Substitutions in a helical minibinder against a CopG family protein

The starting design was an 82-residue minibinder that laid its second and third helices along a helical, largely hydrophobic surface of the target, a CopG family ribbon-helix-helix protein from Selenomonadaceae.

Target: MERFTFRMSYAEKERLEKMAASNNKNLSAFVRELLFADGSIQNKIDFYANINQKIEALQKQGLITNQIIYQLLVKTIGTTDAENIIEQIEKYVTEQ

Starting design: SDELIQEAIEEVASAGPKDSPFSRDLQTTVELLAYLSKVVEANPGDPDSEEIKRDVIRVLPLLLDSARQQSEIDEEIRRFNR

Predicted structure:
Amino acid sequence: MERFTFRMSYAEKERLEKMAASNNKNLSAFVRELLFADGSIQNKIDFYANINQKIEALQKQGLITNQIIYQLLVKTIGTTDAENIIEQIEKYVTEQ
Amino acid sequence: SDELIQEAIEEVASAGPKDSPFSRDLQTTVELLAYLSKVVEANPGDPDSEEIKRDVIRVLPLLLDSARQQSEIDEEIRRFNR
């Protein structure tokens, strides 16, 4: 069996020991379960990796649609008035 | 007609999440489209205004799809953290 060691604060170690005791496990077994058990850290990492990909796709789509709306405003009322109305509306939305 | 555009704008607003950073950006976009729609309505029959109206109509389905996806992401996160 390979050995892996790392440093932690006293408070962090005490917290892990209490959690392991509450689960009727020794510290080493409890930490291995947290790191490698199904439905643990890896599952959370995979979930948020998928969520982040979806968010990135939506952000790219949002940049495109915002640019279209900006160009329509500029075409309709000109650059200065478009930038003024955008600032006013952003302030209005923020202050709600 | 213009009522259909306003109804579509309201549908986008109601489809999106209410309590996230996404909701502020979406609400800003909704307000900007509502403003554009009002300006276009003030100039009926103008060919430029009709072109802008068509472009607004093209953007609305994209925003509705985006709003629904944002709400689905928020629901997925809530379920995962339950």

On binder helix 2, Leu32, Tyr35 and Leu36 covered a patch around target Leu73, Ile85 and Ile89. Helix 3 ran from a salt bridge with target Lys75 to a second patch, where binder Ile73, Ile77 and Phe80 gathered around target Phe47 and Ile51.

All structures and outcomes here were computed, and none was tested experimentally. Substitutions are always in the binder, and each variant was compared with the working design, the best one up to that point.

1. Leu36Phe/Ser66Asp/Phe80His scored far below the starting design. Phe36 kept the leucine's partners and Asp66 gained a hydrogen bond to target Gln61, but His80 held only target Phe47, losing Lys44 and Tyr48. Thinner hydrophobic cover there may have outweighed the new bond.

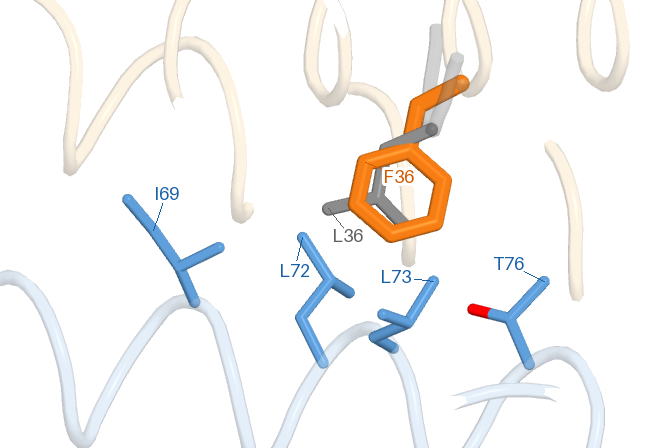
Leu36Phe beside target Leu72, Leu73 and Thr76, with the old side chain gray, the new one orange and target residues blue. In every panel, a dashed line is a polar contact in that particular model; only those that persist from model to model count as bonds in the text.

2. Tyr35Thr/Ile52Tyr/Phe80Met was predicted to weaken binding greatly. No reliable complex emerged, so the new contacts are unknown. Threonine was probably too short to replace a ring spanning target Leu73, Ile77 and Ile85.

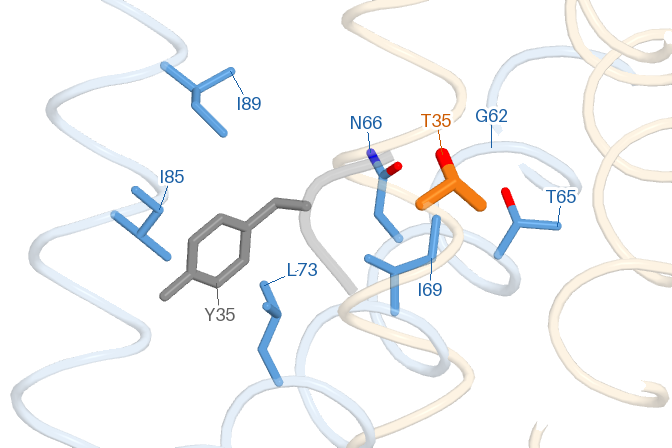
Tyr35Thr overlaid on the earlier pose, near target Leu73, Ile85 and Ile89.

3. With Leu32Val/Tyr35Glu/Asn81Ile, predicted binding was sharply reduced. Val32 lost target Ile86, Glu35 lost target Leu73 and Ile77, and Ile81 gave up the hydrogen bond to target Tyr48. A charge beside the hydrophobic patch plausibly added to the cost.

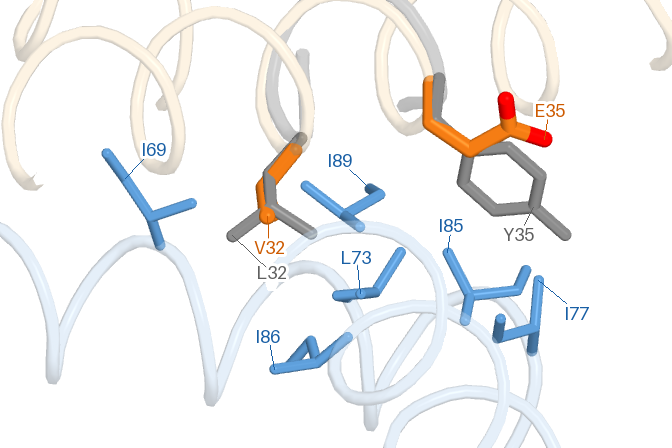
Leu32Val/Tyr35Glu near target Leu73, Ile85 and Ile86.

4. Leu32Phe/Tyr35Met/Glu51Asp scored far below the working design and could not be placed with confidence. Both helix 2 replacements were hydrophobic, so shape may have mattered, or the shorter aspartate may have strained the salt bridge to target Lys75.

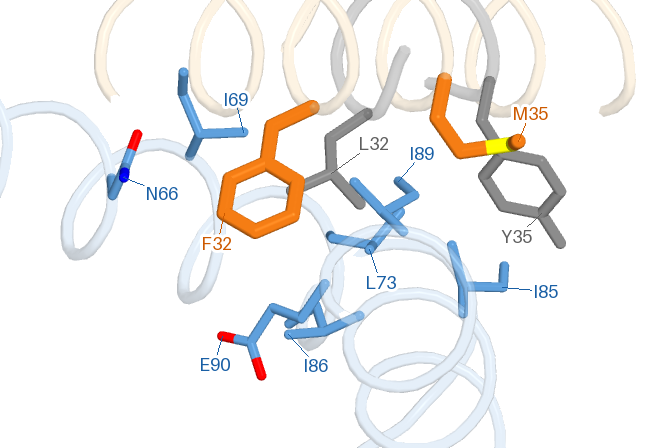
Leu32Phe/Tyr35Met among target Leu73, Ile86 and Ile89.

5. Ser66Leu/Ile77Glu/Phe80Gln greatly reduced predicted binding, leaving the pose uncertain. Binder Ile77 and Phe80 had both rested against target Phe47, and polar replacements would be expected to cover that ring poorly.

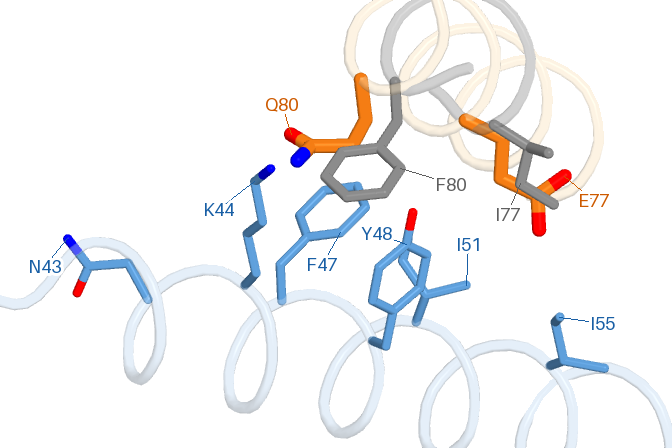
Ile77Glu/Phe80Gln by target Phe47, Tyr48 and Ile51.

6. Leu32Ile/Leu36Ala/Ile77Met scored far lower than the working design. Ile32 broadened its contacts and Met77 kept the old ones, whereas Ala36 lost target Leu72 and Thr76 and only grazed Leu73. That truncation is the likeliest cause, though it was not tested alone.

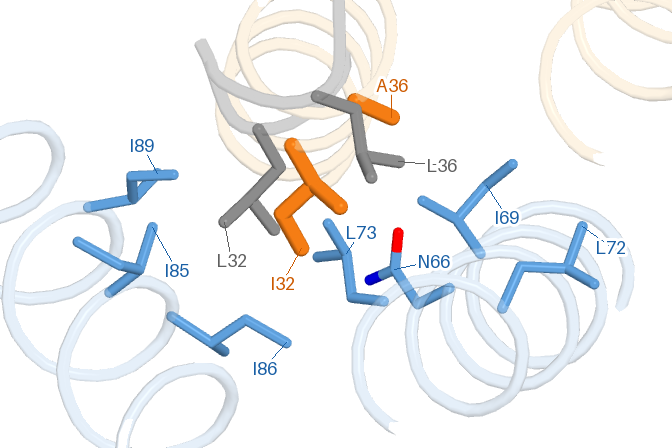
Leu32Ile/Leu36Ala with target Ile69, Leu72 and Leu73.

7. Gln27Tyr/Leu32Asn/Ile77Met was predicted to weaken binding severely. Tyr27 dropped the hydrogen bond to target Gln96, and Met77 lost target Phe47. Asn32 traded target Ile86 for Leu73, putting an amide among side chains unable to hydrogen-bond with it.

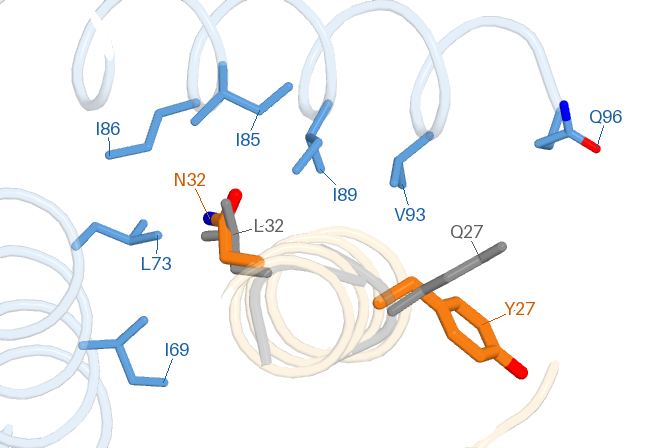
Gln27Tyr/Leu32Asn near target Leu73, Ile89 and Val93.

8. For Thr28His/Leu63Asp/Ile73Tyr, predicted binding fell steeply. No trustworthy pose remained to explain it. Binder Leu63 had leaned on target Thr65, and binder Ile73 on target Ile51 and Lys54, so either new charge or new bulk could have interfered.

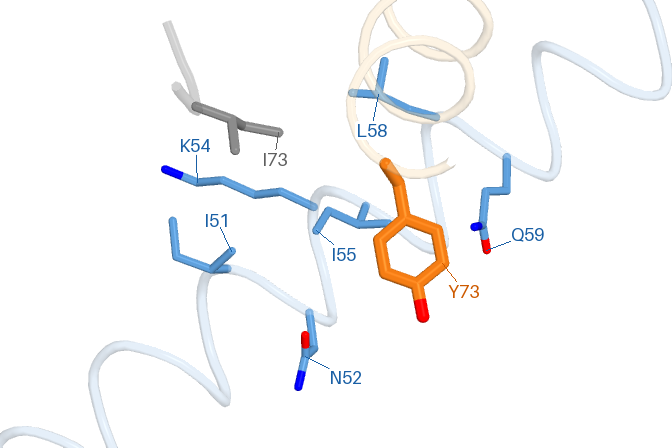
Ile73Tyr superimposed on the earlier pose, beside target Ile51, Lys54 and Ile55.

9. Thr28Phe/Leu62Thr/Leu63His scored far below the working design, with no dependable placement. Binder Thr28 had only skimmed target Ile89, Glu90 and Val93, but light contact need not mean room for a ring. Losing binder Leu63 was another possible cost.

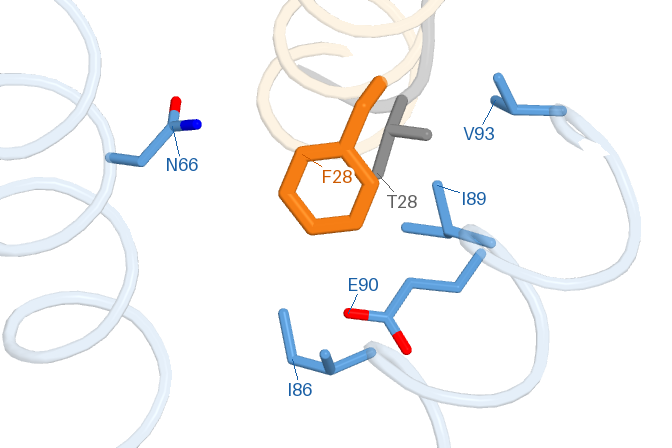
Thr28Phe facing target Ile89, Glu90 and Val93.

10. Gln70Leu/Ile77Trp/Phe80Arg left predicted binding much reduced and the complex poorly defined. The patch around target Phe47 and Ile51 may have accommodated neither a bulky tryptophan nor a charged arginine.

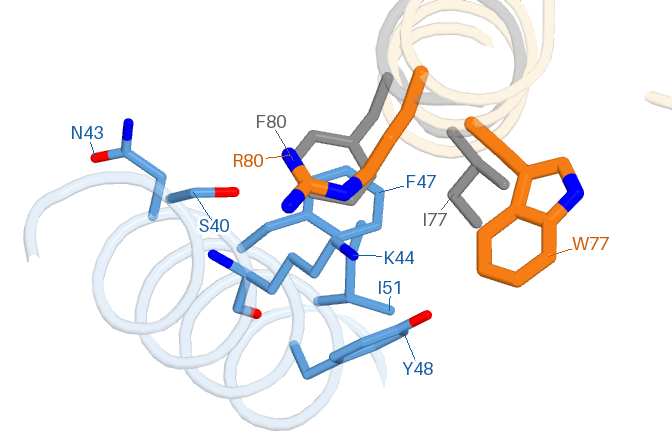
Ile77Trp/Phe80Arg near target Lys44, Phe47 and Ile51.

11. Leu36Lys/Val59Met/Ser66Trp was predicted to bind far more weakly and gave no convincing arrangement. Binder Leu36 had nestled against target Leu72 and Leu73, where burying a lysine would probably be expensive.

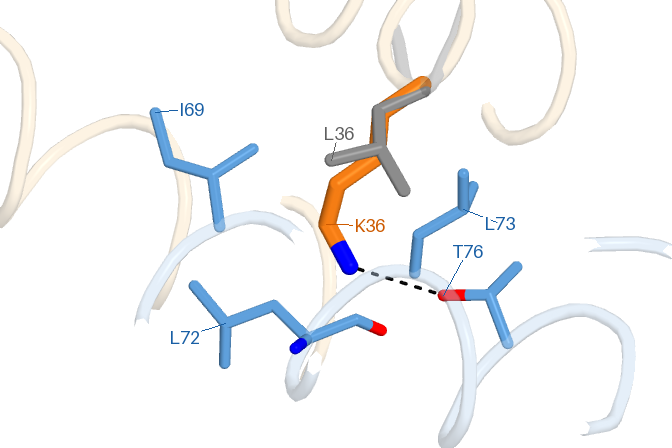
Leu36Lys beside target Leu72, Leu73 and Thr76.

12. Arg24Trp/Leu32Arg/Leu62Phe scored far below the starting design, which remained the working design. The pose was unresolved, but arginine seems a poor replacement for a leucine lying against target Ile86 and Ile89.

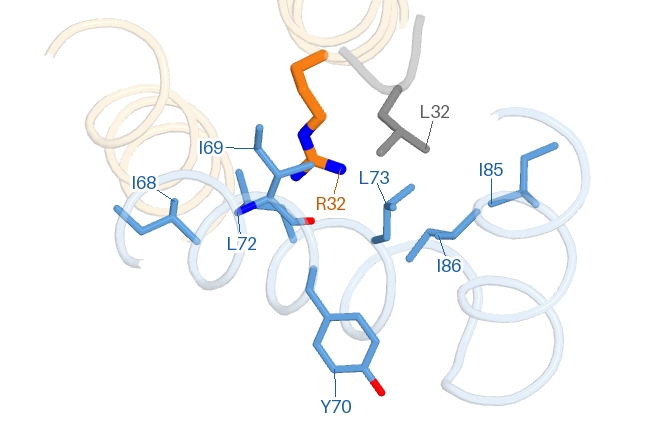
Leu32Arg laid onto the earlier pose, near target Ile69, Leu73 and Ile86.

13. Leu36Ile/Lys53Gln/Ser66Val improved predicted binding and became the working design. Where serine had merely brushed target Leu58, Val66 sat against both Leu58 and Gln61, and binder Phe22 shifted from target Ile55 to Leu58 and Gln59. Ile36 kept target Leu72 and Leu73 while losing Thr76, and position 53 had no lasting contact before or after. Better burial of target Leu58 is a reasonable explanation, although no substitution was isolated.

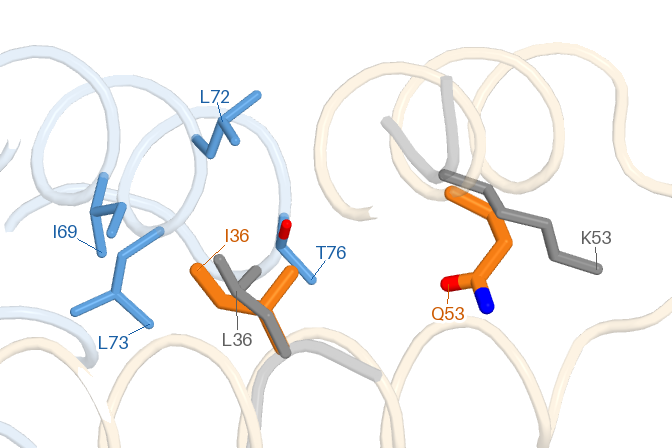
Leu36Ile/Lys53Gln, with target Leu72, Leu73 and Thr76.

14. Asp55Met/Val59Asn/Asp65Asn scored below the new working design. Met55 still met target Leu72, and position 65 stayed peripheral. Asn59 retained target Ile69 but lost Ile68, suggesting that these isoleucines preferred a nonpolar neighbor.

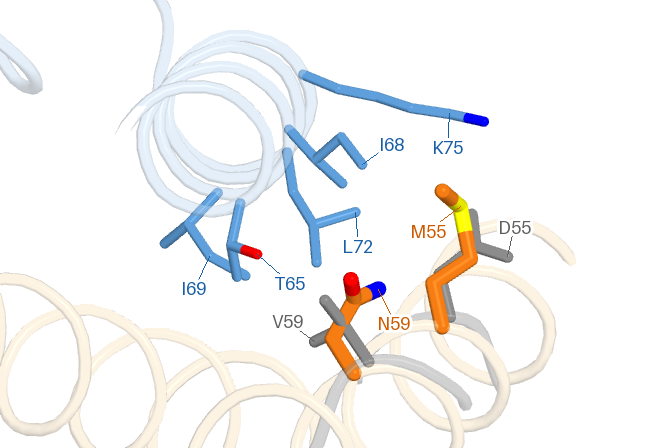
Asp55Met/Val59Asn alongside target Ile68, Ile69 and Leu72.

15. With Gln27Glu/Leu33Gln/Ile73Val, predicted binding was greatly reduced, and no credible pose was found. Binder Leu33 had covered target Ile69, and binder Ile73 had reached target Ile51, Lys54 and Ile55. Making one polar and shortening the other may have loosened both helices.

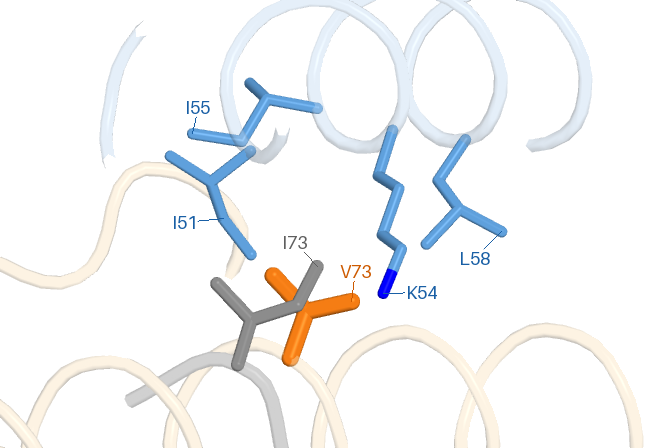
Ile73Val near target Ile51, Lys54 and Ile55.

16. Arg24Leu/Thr29Glu/Tyr35Ile was predicted to weaken binding. Leu24 left target Val93, Glu29 touched target Asn66 without threonine's hydrogen bond, and Ile35 kept only target Ile85. New contacts from binder Leu4 apparently did not compensate.

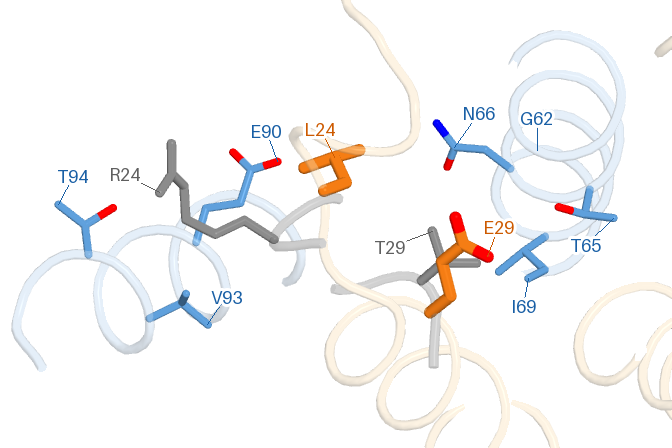
Arg24Leu/Thr29Glu with target Asn66, Ile69 and Val93.

17. Arg24Lys/Gln27Leu/Thr29Gln was predicted to strengthen binding and was carried forward. Lys24 and Leu27 maintained contact with target Val93. Threonine had hydrogen-bonded to target Asn66, while the longer Gln29 bonded to target Thr65 and the backbone of Gly62 and Asn66, still touching Ile69. An amide can both donate and accept hydrogen bonds, which may suit this site better than glutamate, though the other substitutions could also have helped.

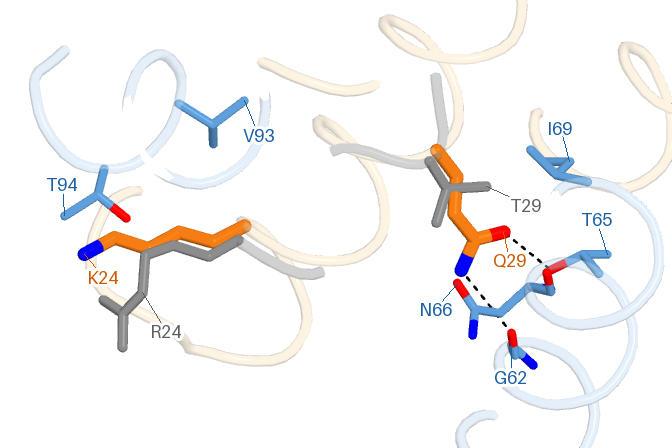
Arg24Lys/Thr29Gln with target Gly62, Thr65, Asn66 and Val93.

18. Phe22Leu/Leu62Thr/Ser71Ala left predicted binding essentially unchanged and was not kept. Leu22 held target Leu58 but lost Gln59, Thr62 picked up target Gln61 and Thr65, and Ala71 stayed off the interface. Gains and losses may have cancelled.

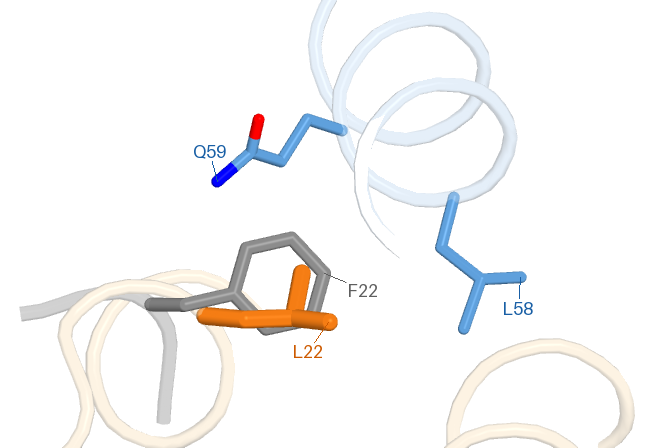
Phe22Leu beside target Leu58 and Gln59.

The best design was variant 17, which carried Arg24Lys/Gln27Leu/Thr29Gln/Leu36Ile/Lys53Gln/Ser66Val and scored far above the start, with a confidently predicted interface.

Final design: SDELIQEAIEEVASAGPKDSPFSKDLLTQVELLAYISKVVEANPGDPDSEEIQRDVIRVLPLLLDVARQQSEIDEEIRRFNR

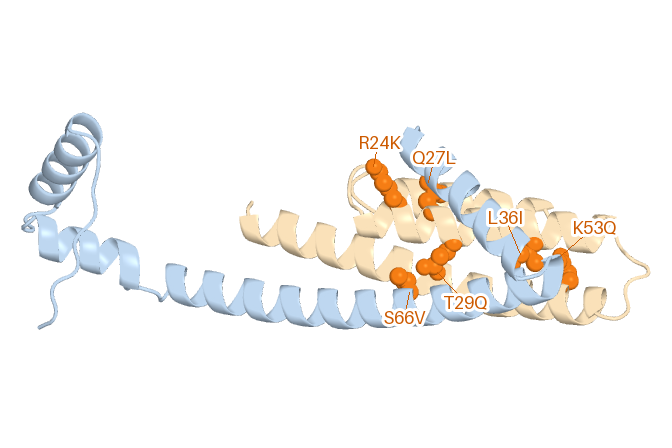
The final complex, with the target pale blue, the binder pale orange and side chains that differ from the start as orange spheres.

The predictions favor hydrophobic cover along both binder helices. On helix 2, that means Leu32, Leu33, the Tyr35 ring and leucine or isoleucine at 36, over the patch around target Ile69 and Leu73. On helix 3, it means Val59 and Leu63 in the middle, then Ile73, Ile77 and Phe80 around target Phe47 and Ile51. The best model also had a small hydrophobe at 66 against target Leu58, a hydrogen-bonding glutamine at 29, and salt bridges from binder Glu51 and Glu76 to target Lys75 and Lys54, respectively.

The predictions disfavor polar or charged residues at the binder's hydrophobic positions, truncation at 36, and replacing the rings at 35 or 80 with any of the residues tried. Because substitutions always came in groups, each single-position preference remains an inference.